# Tuning a minibinder against Cgi121

The target is Cgi121, a subunit of the KEOPS complex, from Halobacteriales. The site is mostly helical and mixes charged side chains with nonpolar patches. All structures and outcomes here come from calculation rather than experiment.

Target sequence: MKTVTGRVTIDGDDDLQSFLDSLRRVGTDHDVLVQAFDARYIAGSAHLESALAHAKRSMERGENVADDLAVEVLCYAAGRRQIDRAMELGLGTGEQSVIVLIDGEREAAAAEGVAELVSAGSVAPSEERLTDFFGITRAERAATTGTLTDLVLERVALLDVEK

Starting binder, 80 residues: DELLRRLERFLALLEKYLDRFDEGRPPYGLRYDREQIGSIYRQVEELRDEYRASGPSDAEVRRRILSELQDLFREFIYYQ

Predicted structure:
């Protein structure tokens, strides 16, 4: 797995679709998974590594809610079985920070292609968005030496027992 | 209530993994073997039993259980 981070400015729904089509073409050209996320909702690389691992296991078991692995990864990353809720972690219009998940044998070459589609810039998770979206309480944050990332990954893993 | 639900959900997840091992179809790409998953399961089971033996006024005991649960979950997540 590799990730590419950066910034994009999406001017309207047609521009969003064009950007997503460009990512899809990089994916098909290199035979790799490509999925983009709003970087504010991603706790770190471990968050996406866990989501990818769980999504692959779900697909292998035939328990997937989505036909596409990229959408299944989005569901696990969000800890939501409902695709419309999971899409809140996806890209929208306007100026935004993105993190792009890339996974496959040719992921290094694909990452170079994706890097050409985004502008340079630092990205960071939003603790406010993570706590709000994942429903993380002050009691949970106070109970242990565990990090906000650890609590997000709990929600990701526990999706498998939410039927 | 909420801590008990988290304990039971983690046990349910680990049971799914143990069932896969017992069927001869271990979870794809999982680093843990059956013995390691079983060890984690027993530790979480003890935490659940300790929670059930505690009362609502046992706040220090319940905080320790929550901390240990989070530590076991962190171990599981990062070594899967």
């Amino acid at each position: 797995m590799k990730t590419v981070t950066g910034r994009v400015t999406i001017d309207g729904d047609d521009d969003l679709q064009s950007f997503l089509d460009s990512l899809r073409r990089v994916g098909t050209d290199h035979d790799v998974l490509v999925q983009a996320f709003d970087a504010r909702y991603i706790a770190g690389s471990a968050h996406l590594e866990s989501a990818l691992a769980h999504a692959k296991r779900s697909m292998e078991r035939g328990e997937n809610v989505a036909d596409d692995l990229a959408v299944e990864v989005l569901c696990y990353a969000a800890g939501r079985r409902q695709i419309d809720r999971a899409m809140e972690l996806g890209l929208g219009t306007g100026e935004q920070s993105v993190i792009v998940l890339i996974d496959g044998e040719r992921e290094a070459a694909a990452a170079e292609g994706v890097a050409e589609l985004v502008s340079a810039g630092s990205v960071a998770p939003s603790e406010e968005r993570l706590t709000d979206f994942f429903g993380i309480t002050r009691a949970e944050r106070a109970a242990t030496t565990g990090t906000l990332t650890d609590l997000v990954l709990e929600r990701v893993a526990l999706l498998d027992v939410e039927k | 209530d909420e801590l008990l639900r988290r304990l039971e959900r983690f046990l349910a997840l680990l049971e799914k993994y143990l069932d896969r091992f017992d069927e001869g179809r271990p979870p794809y790409g999982l680093r843990y073997d059956r013995e390691q998953i079983g060890s984690i399961y027993r530790q979480v089971e003890e935490l659940r039993d300790e929670y059930r033996a505690s009362g609502p006024s046992d706040a220090e005991v319940r905080r320790r259980i929550l901390s240990e649960l989070q530590d076991l979950f962190r171990e599981f997540i990062y070594y899967q």

Each design modifies the template, the best binder so far, and is compared with it. Residues belong to the binder unless marked as the target's.

## The loop and the aromatics of helix 3

Problem: Y28, in a loop, lies against target K56, R57 and E60, and its backbone hydrogen-bonds to target R57. What does Y28M do?

Solution: Predicted affinity falls, and the binding mode becomes uncertain. Methionine may lack the polar group that this charged patch favors.

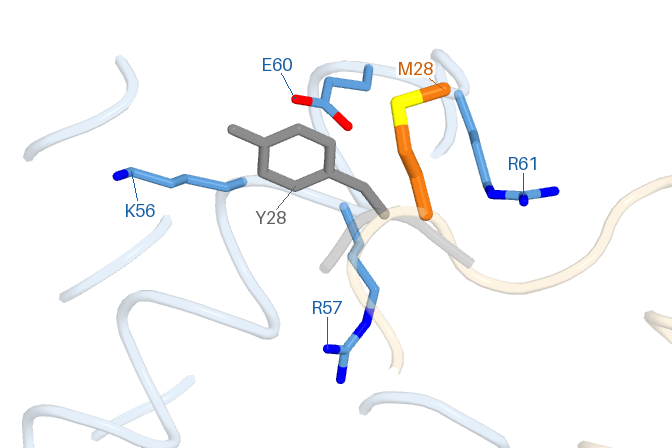
Y28M beside target K56, R57, E60 and R61, with the old side chain gray, the new one orange and the target's residues blue. Each close-up shows one of several predicted models, with close polar atoms joined by dashes; the text follows the consensus of the predictions, so the two can differ.

Problem: Y78 in helix 3 touches target A46 and L153 and hydrogen-bonds to target D150. How does Y78F fare?

Solution: It is computed to be unfavorable, with no reliable placement of the binder. Only the hydroxyl is removed, so its hydrogen bond probably matters.

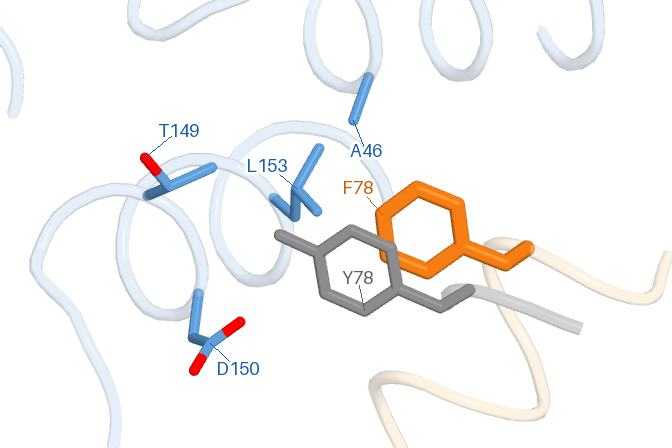
Y78F near target A46, D150 and L153.

Problem: F73 in helix 3 rests on target E154, A157 and L158. What follows from F73Y?

Solution: Predicted affinity decreases, and docking is uncertain. Burying a hydroxyl against this largely nonpolar surface may be costly.

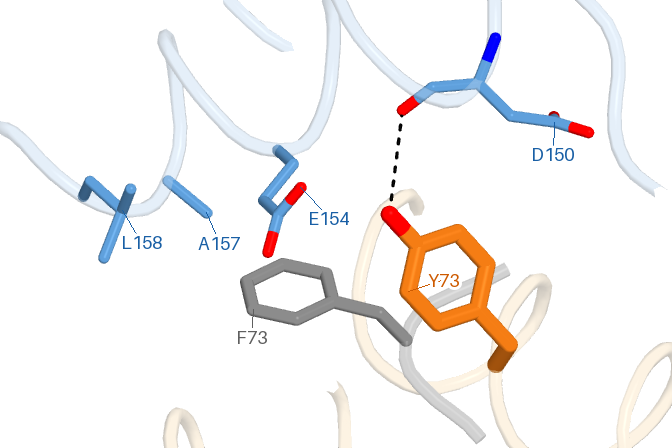
F73Y near target E154, A157 and L158.

## Around target A157 and R57

Problem: L13 in helix 1 contacts target A157 and V161. What is the effect of L13W?

Solution: The substitution is predicted to destabilize the complex and leaves its geometry unsettled. Tryptophan may be too bulky here.

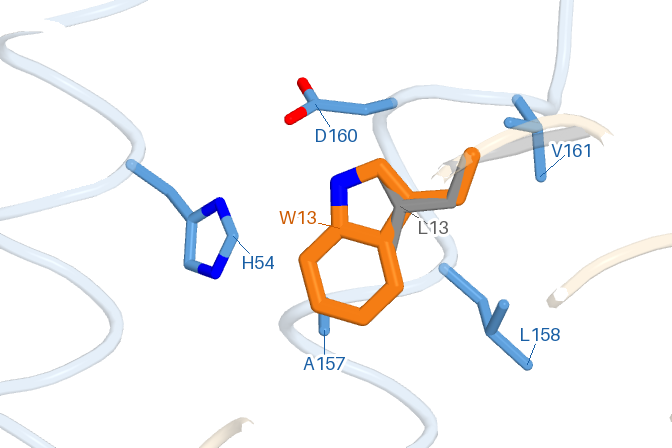
L13W, overlaid on the earlier design's pose, near target A157, L158 and V161.

Problem: P27, in the loop, makes no lasting target contact. What does P27M do?

Solution: Predicted affinity is about unchanged, and the template stays. Methionine finds no consistent partner either, though a few contacts elsewhere lapse.

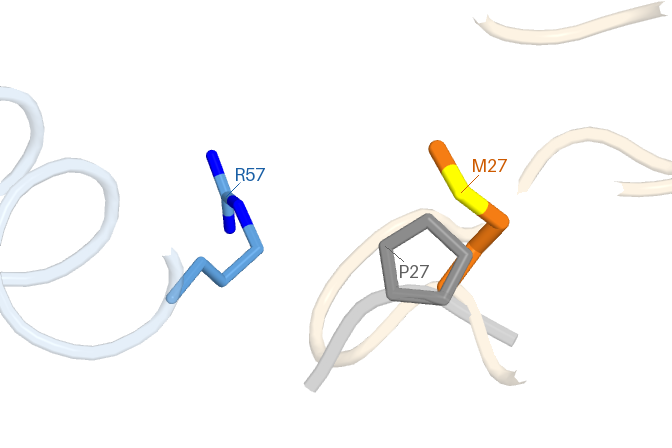
P27M near target R57.

Problem: How does F73R fare where phenylalanine meets target E154, A157 and L158?

Solution: Predicted affinity falls, and no dependable arrangement emerges. Despite the nearby glutamate, a charge seems a poor replacement for nonpolar packing.

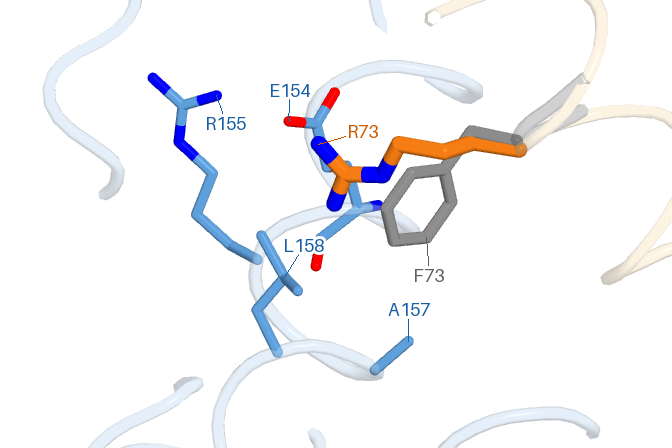
F73R, overlaid on the earlier design's pose, near target E154, A157 and L158.

Problem: In helix 1, L13 touches target A157 and V161, while Y17 hydrogen-bonds to target R57. What happens with L13Q and Y17R together?

Solution: The pair is computed to be unfavorable, with the binder's position in doubt. Glutamine may weaken nonpolar packing, and arginine may repel target R57, but their effects cannot be separated.

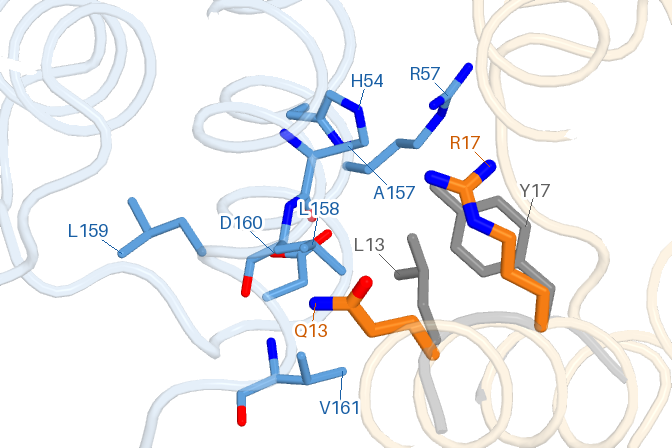
L13Q and Y17R, overlaid on the earlier design's pose, near target R57, A157 and V161.

## The charged flanks of helices 1 and 3

Problem: R20 in helix 1 forms a salt bridge with target E60 and lies against the positively charged target R61. What does R20Y do?

Solution: Predicted affinity rises sharply, and this design becomes the template. Y20 packs against target R61 and hydrogen-bonds to target E63. Removing repulsion while keeping the packing probably outweighs the lost salt bridge.

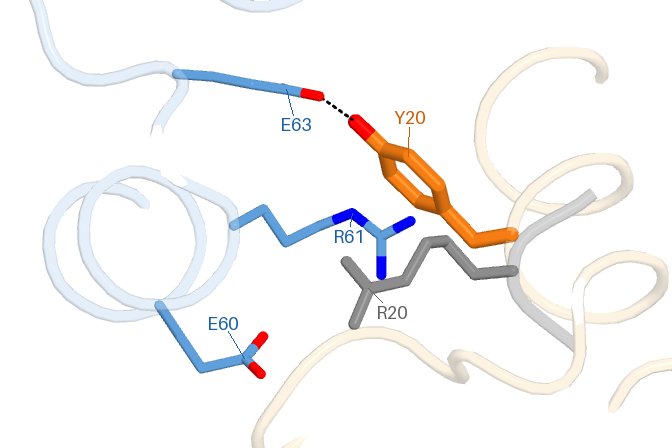
R20Y near target E60, R61 and E63.

Problem: In helix 3, I77 touches target L153, and Y78 contacts target A46, L153 and D150. How do I77A and Y78F fare together?

Solution: Predicted affinity decreases. Neither new residue holds a lasting contact, suggesting that this end of the helix loosens. Y78F was already unfavorable alone, so the cost of I77A is unknown.

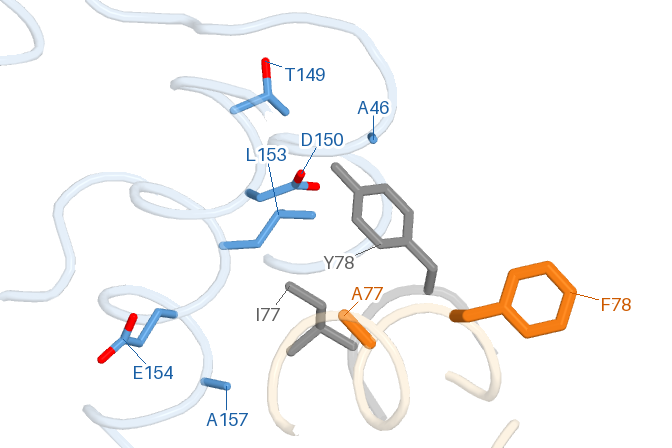
I77A and Y78F near target A46, D150 and L153.

Problem: R6 in helix 1 makes a salt bridge with target E154. What is the effect of R6N?

Solution: Predicted affinity holds about level, and the template is retained. N6 only grazes target E140, while L66 gains contacts with target A139 and E140. The bridge appears dispensable.

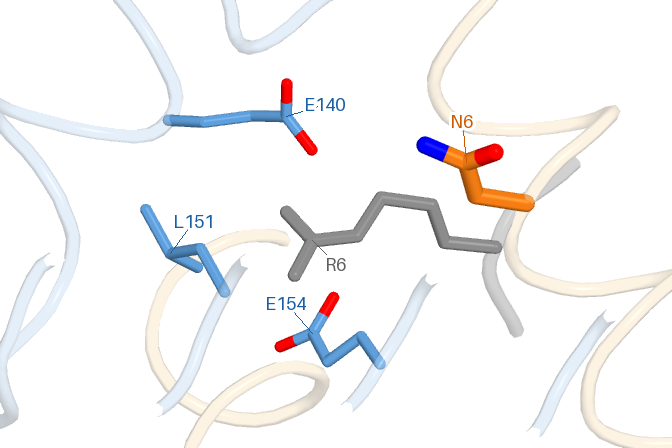
R6N near target E140 and E154.

Problem: R9 in helix 1 leans on target L158, and F73 on target E154 and L158. What follows from R9F with F73H?

Solution: Predicted affinity falls steeply, and the binder cannot be placed with confidence. Polar histidine may suit the leucine poorly, and losing arginine's charge near an acidic surface may also hurt. Neither substitution is tested alone.

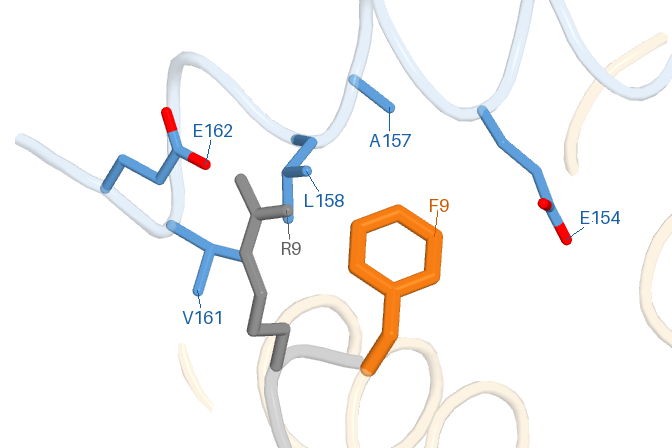
R9F near target L158, V161 and E162.

Problem: Q70 in helix 3 sits against target G146, in a loop. What does Q70K do?

Solution: It is predicted to destabilize the complex. K70 touches target T145 as well as G146, so the contacts do not explain the loss.

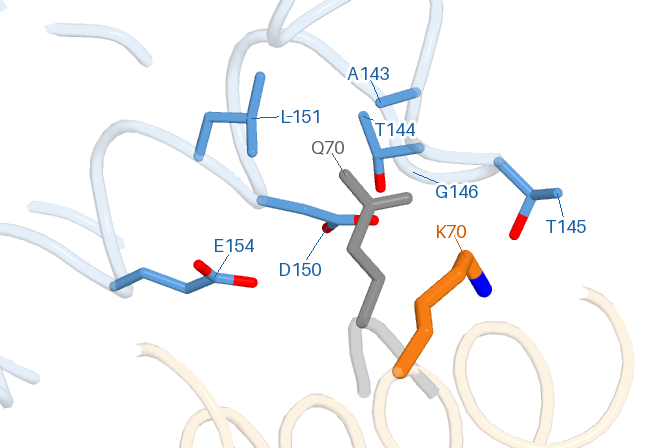
Q70K near target T145, G146 and D150.

## The loop and the core of helix 3

Problem: In the loop, P27 brushes target R57, while Y28 lies against target K56, R57 and E60. How do P27M and Y28S fare together?

Solution: Predicted affinity increases, and both enter the template. S28 keeps the backbone hydrogen bond to target R57 and adds one to target E60, while M27 only skims target R57 and R61. A hydroxyl, which Y28M lacked, may matter more than a ring. P27M alone was neutral in an earlier template, but Y28S is never isolated.

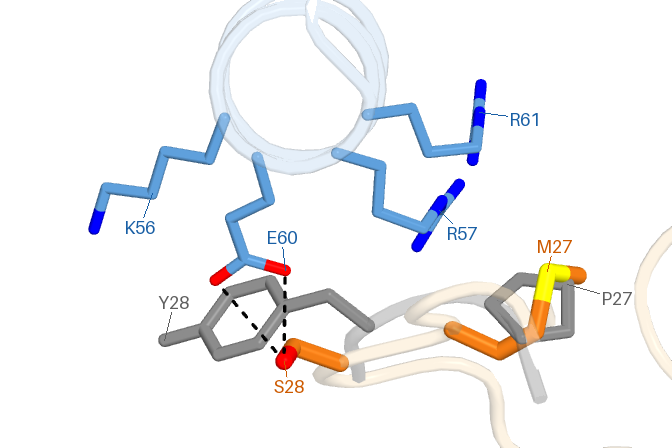
P27M and Y28S near target R57, E60 and R61.

Problem: Y17 in helix 1 now hydrogen-bonds to target D160, and F73 in helix 3 contacts target E154 and L158. What do Y17H and F73I do together?

Solution: Predicted affinity barely moves, so neither is kept. H17 has no regular partner and I73 touches only target E154, while R9 switches its salt bridge from target E162 to E140. Isoleucine may be tolerated because it is nonpolar.

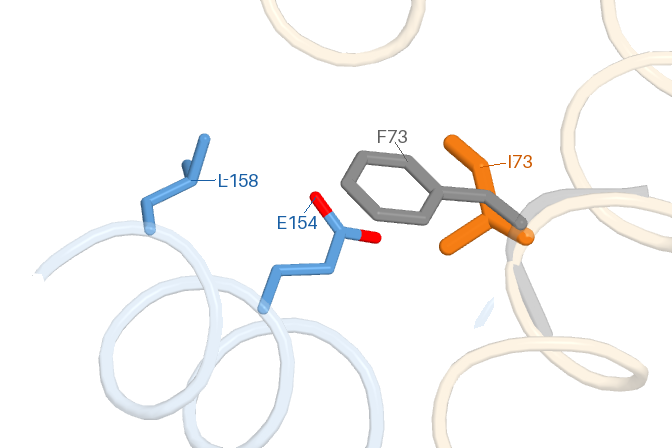
F73I near target E154 and L158.

Problem: L66 in helix 3 lies against target A143, T144 and T145. What is the effect of L66I?

Solution: It is computed to be favorable and joins the template. I66 keeps target A143 and T144, and R6 gains a salt bridge with target E140. Branching nearer the backbone may fit better, though the contacts leave the reason unclear.

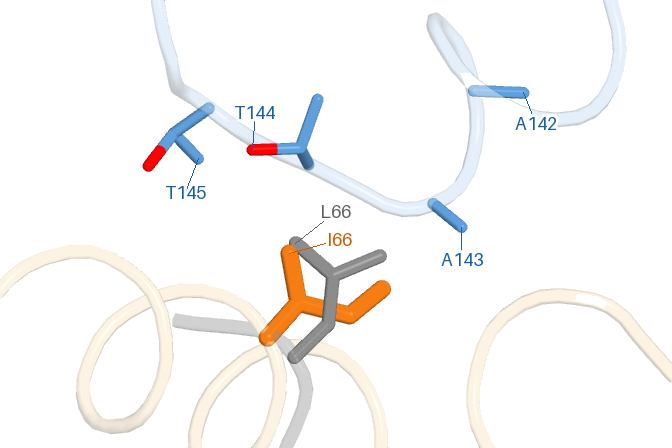
L66I near target A143, T144 and T145.

Problem: L30, in the loop, scarcely reaches target R57, and F73 rests on target E154 and L158. What happens with L30F and F73W together?

Solution: The pair is predicted to stabilize the complex, and both are kept. F30 packs against target R57, W73 keeps the same partners, and Q70 gains a hydrogen bond to target E154. An aromatic face can suit arginine, and tryptophan offers a broad, mostly nonpolar surface, so either could contribute.

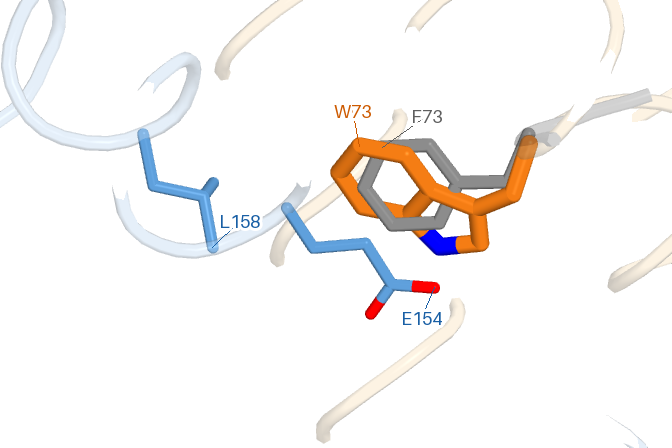
F73W near target E154 and L158.

## The whole interface

The best design carries R20Y, P27M, Y28S, L30F, L66I and F73W. Its predicted affinity is far above the starting binder's, and its interface is modelled with confidence.

Final sequence: DELLRRLERFLALLEKYLDYFDEGRPMSGFRYDREQIGSIYRQVEELRDEYRASGPSDAEVRRRIISELQDLWREFIYYQ

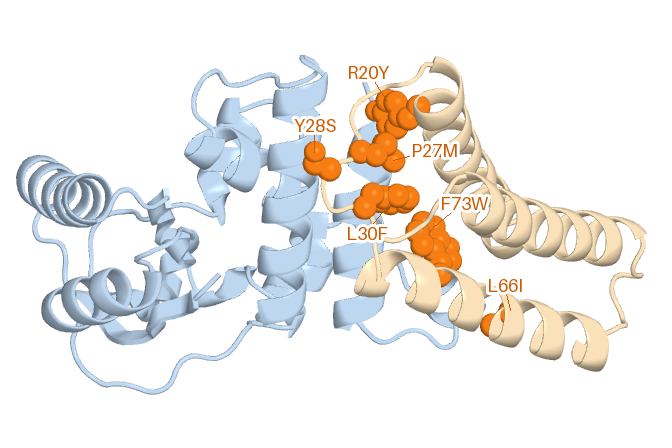
The final complex, with the target pale blue, the binder pale orange and side chains that differ from the start as orange spheres.

The predictions favor a nonpolar center over target A157, L158 and V161, with leucine at binder position 13 and a large, mostly nonpolar side chain at 73. They disfavor tryptophan at 13 and tyrosine or arginine at 73.

Along helix 3, they favor isoleucine at 66 against target A143 and T144, glutamine over lysine at 70, and a tyrosine at 78 whose hydroxyl reaches target D150.

Around target R57, E60, R61 and E63, they favor neutral aromatic or hydroxyl-bearing residues: Y20 most clearly, with S28 and F30 supported only in combinations. They argue against methionine at 28 and against arginine at 20, where its charge faces target R61.